Shaping a nanobody interface against a STAS domain protein

The target is a STAS domain-containing protein from Hymenobacteraceae, and the sequence used here may be just one domain of it. The site spans helices and adjoining loops, mixing hydrophobic side chains with polar and charged ones.

Target sequence: MEILTQVTNAGLLVSLKGALDIHSNETVRQQLSIVFQRNTRFLLLDFSGVTEASPAGLRNLLPYVQQIQEQRKELVIFNLKDNIQELITTSGFDSLVTMVDSLETAIKYVNKRNLTKK

Starting nanobody: EVQLVESGGGVVQPGRSLRLSCAASGFTLSDSSMQWVRQAPGKGLEWIGNINHVGFTNYNPSLKSLVTISRDDSTNTLYLQMNSLRAEDTAIYYCAKFEYSPDGPDNPLESGYWGKGTLVTVSS

All structures and changes in binding described here are computed predictions, not measurements. Residues are numbered sequentially along each chain, without an antibody numbering scheme.

In the starting model, the nanobody's Ser33 and Asn50 both hydrogen bond to target Asp94. From CDR2, Asn52 bonds to the backbone of target Met99, while His53, Val54 and Phe56 cover the surface around target Thr98 and Val100. In CDR3, Tyr100 lies against a patch that includes target Leu62, Phe93 and Leu96. Each round mutates the parent sequence, meaning the best design so far.

Round 1 changes serine 33 to leucine in CDR1 and aspartate 106 to glutamate in CDR3. The variant ranks far worse and cannot be placed reliably on the target. Leucine cannot reproduce serine's hydrogen bond to target Asp94, while glutamate lengthens a side chain that forms a salt bridge with target Arg59. Either could be responsible.

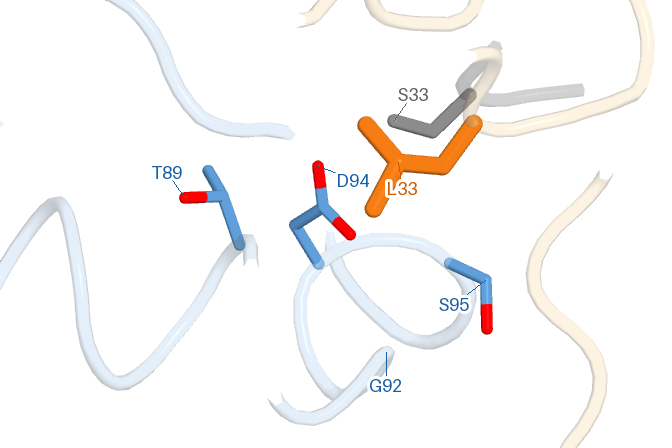
Serine 33 to leucine, overlaid on the parent's pose, with the old side chain in gray, the new one in orange and target Thr89, Gly92, Asp94 and Ser95 in blue. Dashes in these pictures mark polar contacts in a single prediction; the discussion ignores those that don't recur across predictions.

Round 2 changes leucine 29 to phenylalanine in CDR1 and phenylalanine 98 to isoleucine in CDR3. The modelled interaction gets stronger, and both mutations enter the parent sequence. Position 29 has no stable contact before or after. Phe98 rests on target Thr90, whereas Ile98 meets target Gly92 and Asp94. The nanobody's Pro105 also settles against target Pro55, Leu58 and Ser91 as some other CDR3 contacts lapse. The smaller side chain may let the loop reseat, although an indirect effect of Phe29 is possible.

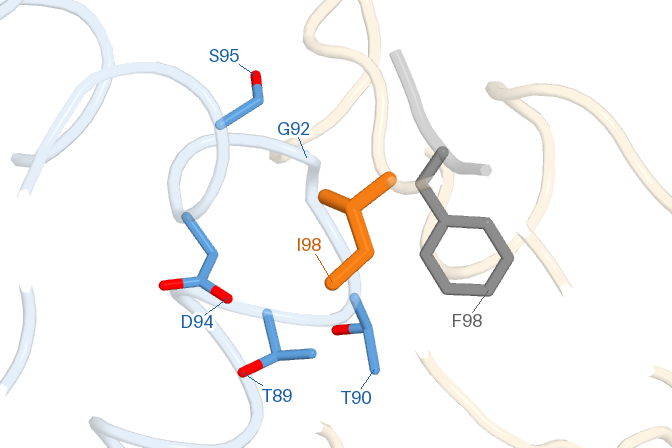
Phenylalanine 98 to isoleucine, with target Thr90, Gly92 and Asp94.

Round 3 pairs phenylalanine 56 to serine with tyrosine 100 to phenylalanine. This is predicted to be very damaging, and no credible complex emerges. Serine gives up the ring that lies on target Val100. Phenylalanine at 100 loses only a hydroxyl, so position 56 is the likelier cause, though the pair does not separate them.

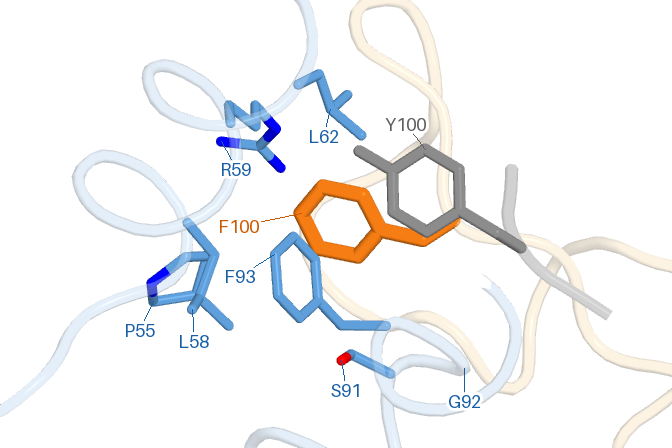
Tyrosine 100 to phenylalanine, with target Arg59, Leu62, Gly92 and Phe93.

In round 4, histidine 53 to serine and asparagine 58 to glutamine, both in CDR2, make the modelled interaction much weaker and its geometry uncertain. In the parent, His53 leans on target Thr98 and Asn58 hydrogen bonds to target Gln85. Serine may be too small for the first contact, or glutamine too long for the second.

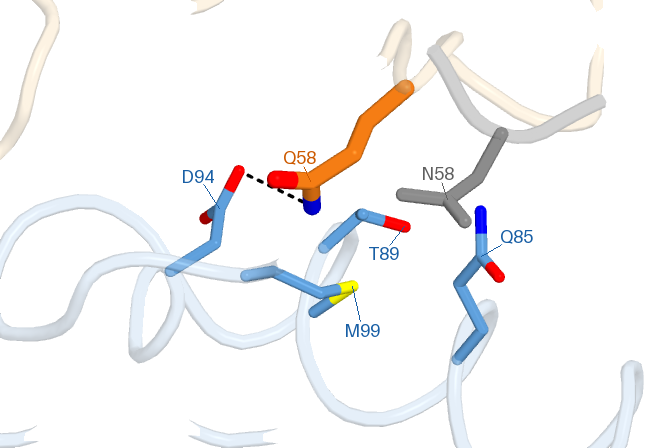
Asparagine 58 to glutamine, with target Gln85, Thr89, Asp94 and Met99.

Round 5 changes glutamine 35 to tyrosine in CDR1 and tyrosine 100 to histidine. The variant ranks worse. Position 35 stays at the margin of contact, but His100 keeps only target Gly92, losing Leu62, Phe93, Leu96 and a backbone hydrogen bond to Ser95. The nanobody shifts, gaining CDR2 contacts while Ser33 loses its bond to target Asp94. A smaller, more polar ring probably suits the hydrophobic patch less well, and the bulk of Tyr35 may contribute.

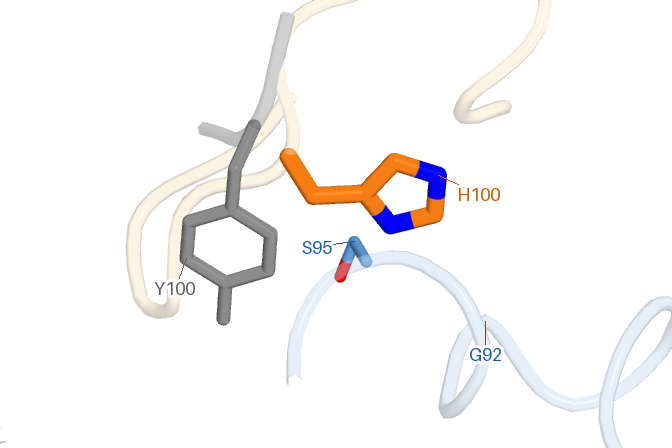
Tyrosine 100 to histidine, with the parent overlaid on the new pose beside target Gly92 and Ser95.

Round 6 makes one mutation, phenylalanine 56 to glutamate. The nanobody is predicted to bind far more weakly, with no dependable placement. Here the effect belongs to a single position. A carboxylate is costly to remove from water and is presumably a poor substitute for a ring against target Val100.

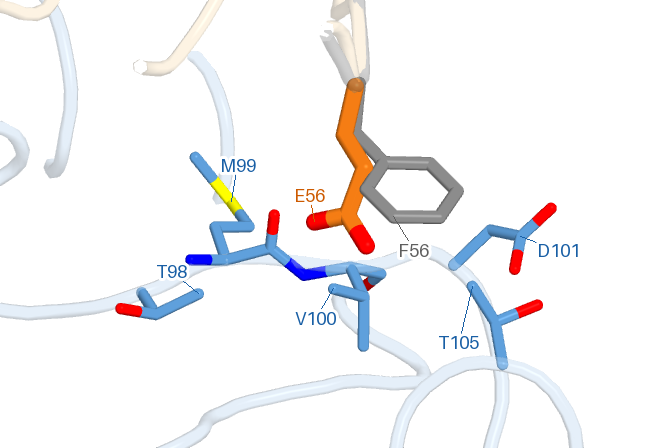
Phenylalanine 56 to glutamate, overlaid on the parent's pose near target Met99, Val100 and Asp101.

Round 7 combines asparagine 50 to tyrosine in CDR2 with proline 105 to glutamine in CDR3. It ranks far worse, leaving the binding arrangement unresolved. Asn50 fits against target Thr89 while bonding to Asp94, in a space that tyrosine may overfill. Glutamine also removes the rigid proline ring that meets target Pro55, Leu58 and Ser91.

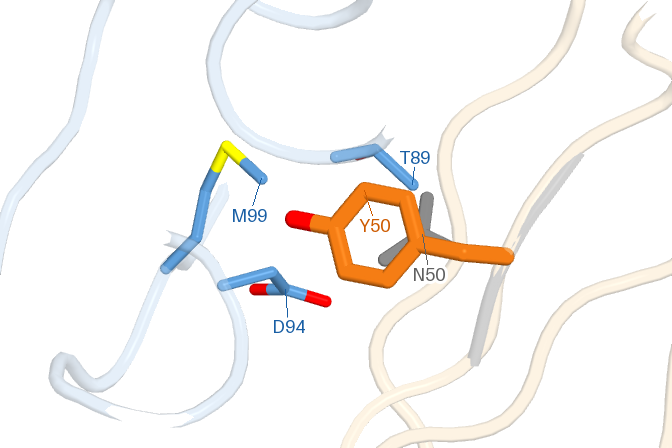
Asparagine 50 to tyrosine, overlaid on the parent's pose near target Thr89, Asp94 and Met99.

In round 8, phenylalanine 56 to leucine and serine 111 to asparagine are together predicted to be very harmful. No trustworthy structure results. Ser111, in CDR3, only grazes target Ser91, so suspicion falls on the lost ring beside target Val100. If that reading holds, hydrophobicity alone is not enough at position 56.

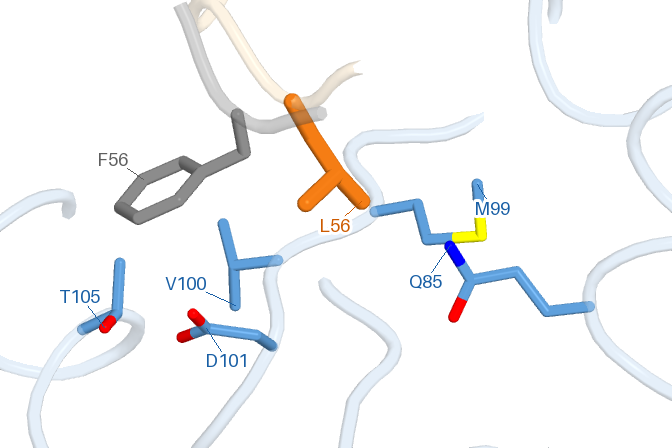
Phenylalanine 56 to leucine, with target Gln85, Met99, Val100 and Asp101.

Round 9 changes valine 54 to glutamate in CDR2 and proline 108 to methionine in CDR3. The modelled interaction gets much weaker, with no settled orientation. The first mutation puts a charge where valine contacts target Thr98 and Tyr109. The second replaces a compact ring against target Thr90 with a flexible chain. Both could disturb the fit.

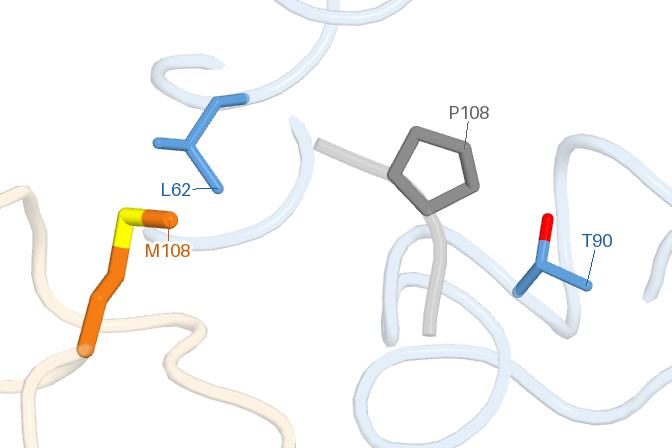
Proline 108 to methionine, overlaid on the parent's pose near target Leu62 and Thr90.

Round 10 introduces serine 33 to glycine and tyrosine 100 to asparagine. Predicted binding is far weaker, and the complex is poorly defined. Glycine lacks the hydroxyl that serine offers target Asp94, and asparagine has little nonpolar surface for target Leu62, Phe93 and Leu96. Two attachment points are probably weakened at once.

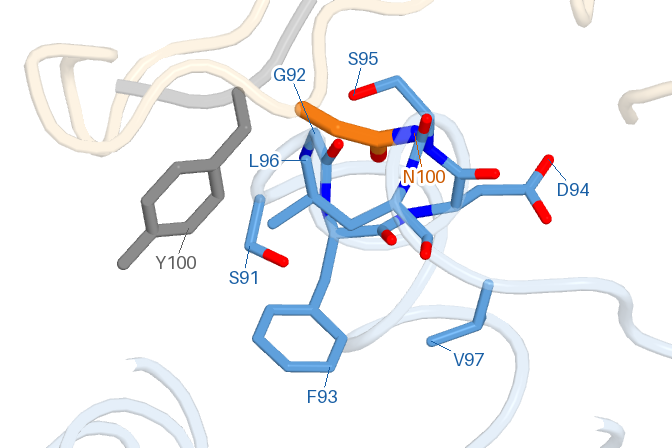
Tyrosine 100 to asparagine, overlaid on the parent's pose near target Gly92, Phe93, Ser95 and Leu96.

Round 11 changes serine 33 to asparagine and aspartate 103 to tyrosine. The variant ranks far worse and finds no convincing position. Asp103, in CDR3, has no lasting target contact, whereas Ser33 bonds to both the side chain and backbone of target Asp94. Asparagine can donate hydrogen bonds but may be too large here, although Tyr103 could also reshape its loop.

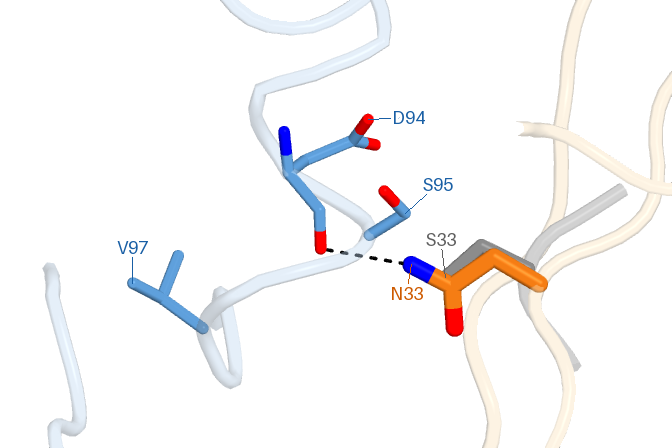
Serine 33 to asparagine, with target Asp94, Ser95 and Val97.

In round 12, phenylalanine 56 to valine alone is predicted to be very damaging, and the pose becomes unreliable. Valine is hydrophobic but short and branched. The contact with target Val100 therefore seems to depend on the reach or flat face of the ring.

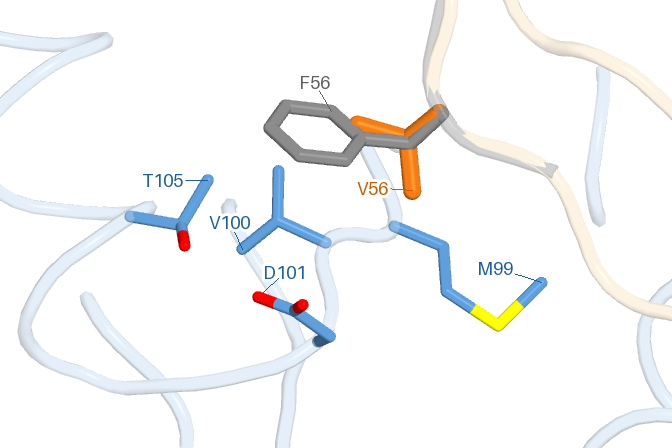
Phenylalanine 56 to valine, overlaid on the parent's pose near target Met99, Val100, Asp101 and Thr105.

Round 13 changes asparagine 58 to threonine and glycine 104 to glutamate. The variant is predicted to bind more tightly and becomes the parent sequence. Thr58 keeps the hydrogen bond to target Gln85 and adds packing against Thr89, as suits a side chain with both a hydroxyl and a methyl. In CDR3, Gly104 brushes target Thr90 and Ser91, while Glu104 has no steady partner. Elsewhere, Phe56 reaches target Gln85 and Tyr100 bonds to the backbone of target Arg59, though Trp47, Ile98 and Pro105 lose some packing. Thr58 offers the more direct explanation, but Glu104 may act through loop shape.

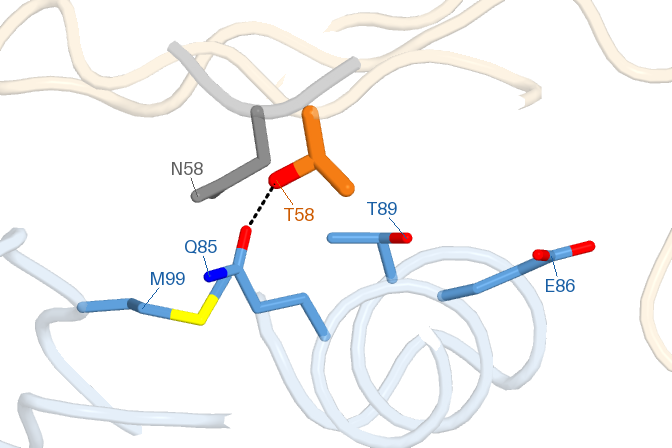
Asparagine 58 to threonine, with target Gln85, Glu86, Thr89 and Met99.

Round 14 pairs asparagine 50 to isoleucine with threonine 58 to glutamate. The modelled interaction gets far weaker, with no clear docking arrangement. Isoleucine cannot make asparagine's hydrogen bond to target Asp94. Glutamate places a long, charged chain where threonine fits against target Gln85 and Thr89, and nearby target Glu86 may repel it.

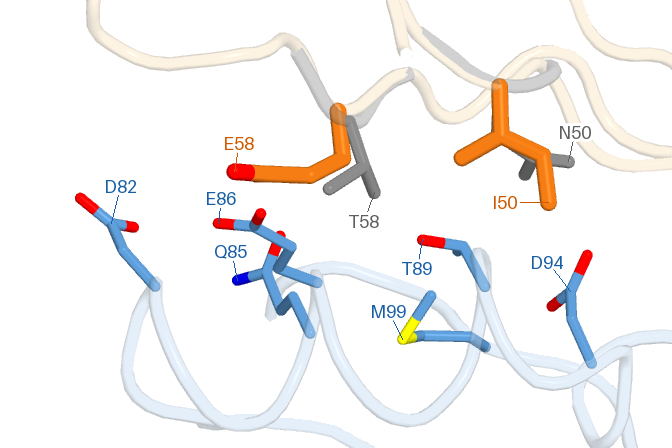
Threonine 58 to glutamate and asparagine 50 to isoleucine, overlaid on the parent's pose near target Gln85, Glu86, Thr89 and Asp94.

Round 15 brings serine 33 to alanine and asparagine 52 to tyrosine. It ranks far worse, and its placement is doubtful. Alanine is small but has no hydroxyl for target Asp94, while tyrosine is unlikely to reproduce the short amide's bond to the backbone of target Met99. Either loss could explain the result.

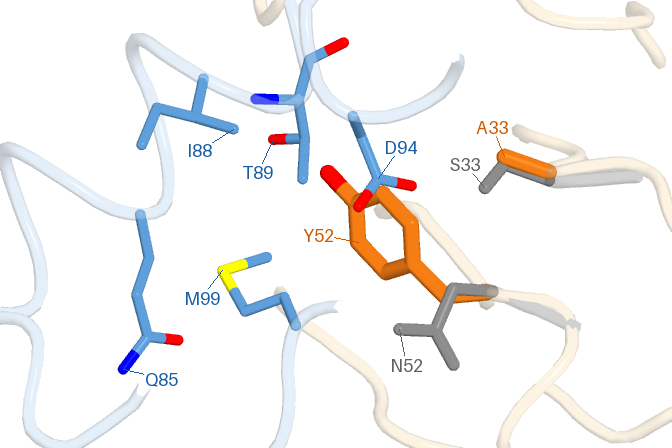
Asparagine 52 to tyrosine and serine 33 to alanine, overlaid on the parent's pose near target Thr89, Asp94 and Met99.

In round 16, glutamine 35 to histidine is predicted to be advantageous and is carried forward. In the parent, Gln35 now hydrogen bonds to the backbone of target Thr89. His35 only skims target Thr89 and Asp94, and the nanobody's Leu109 loses its packing on target Thr90. The contacts do not explain this gain.

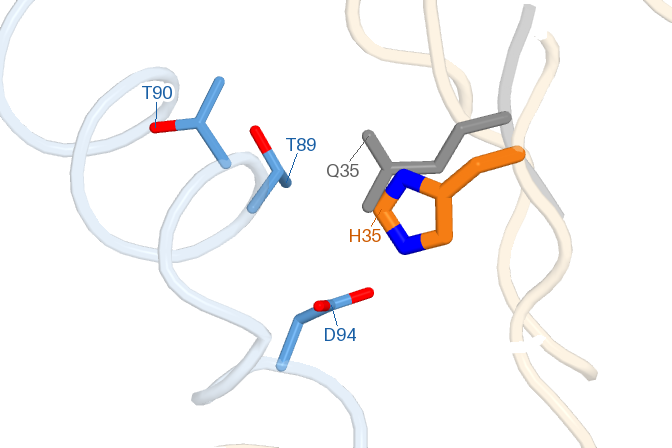
Glutamine 35 to histidine, with target Thr89, Thr90 and Asp94.

Round 17 changes threonine 57 to glutamine in CDR2 and tyrosine 100 to valine. The nanobody is predicted to bind more weakly. Position 57 goes from a glancing contact with target Gln85 to a hydrogen bond through its own backbone, and Pro105 and Asp106 gain contacts with target Arg59. Val100 still meets target Leu62, Gly92 and Phe93, but loses Ser91, Leu96 and the bond to the Arg59 backbone. The gains apparently cannot make up for tyrosine's reach.

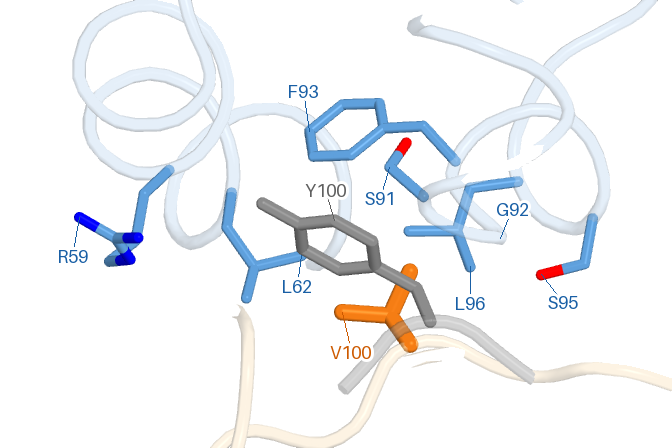
Tyrosine 100 to valine, with target Arg59, Leu62, Phe93 and Leu96.

Round 18 combines serine 33 to glutamate with leucine 109 to isoleucine. The pair is predicted to be very harmful and yields no reliable complex. Leu109, in CDR3, scarcely reaches target Thr90. The likelier cause is Glu33, which replaces a hydrogen bond donor with a negative charge beside target Asp94.

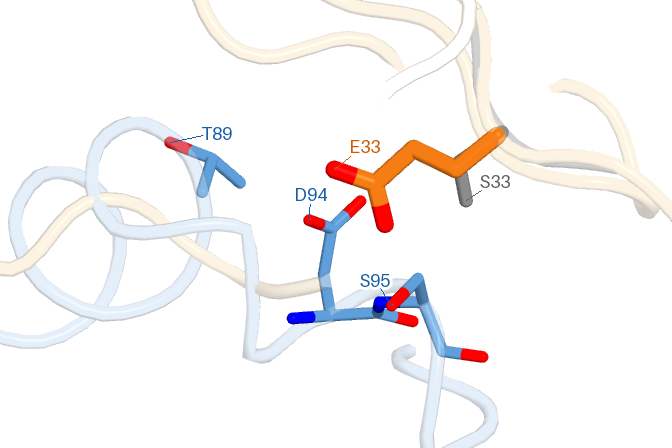
Serine 33 to glutamate, overlaid on the parent's pose near target Thr89, Asp94 and Ser95.

The best design is the one from round 16, carrying Phe29, His35, Thr58, Ile98 and Glu104. It ranks far better than the start, and its interface is predicted with confidence.

Final nanobody: EVQLVESGGGVVQPGRSLRLSCAASGFTFSDSSMHWVRQAPGKGLEWIGNINHVGFTTYNPSLKSLVTISRDDSTNTLYLQMNSLRAEDTAIYYCAKIEYSPDEPDNPLESGYWGKGTLVTVSS

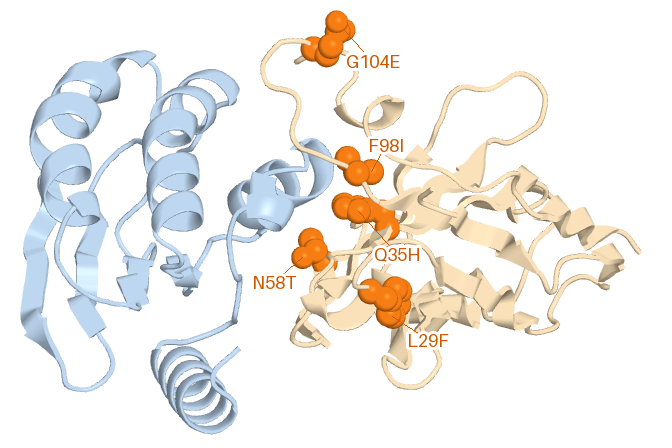
The final complex, with the target in pale blue, the nanobody in pale orange and side chains that differ from the start as orange spheres.

The predictions favor a binder with two aromatic anchors and compact polar residues between them. Phe56, against target Gln85, Met99, Val100 and Asp101, has the clearest support, since glutamate or valine alone sharply weakens predicted binding. Tyr100 appears to suit target Leu62, Phe93 and Leu96 while reaching the Arg59 backbone. Ser33 and Asn50 supply hydrogen bonds to target Asp94, Asn52 to the target Met99 backbone, and Thr58 to target Gln85, while His53 and Val54 cover target Thr98 and Tyr109. Apart from Phe56, these preferences are inferred from paired mutations. Histidine is favored over glutamine at 35, and Ile98 is favored together with Phe29. The predictions argue against shrinking either anchor, adding bulk or removing hydrogen bonding groups at binder positions 33, 50 and 52, and placing negative charge at 33, 54, 56 or 58.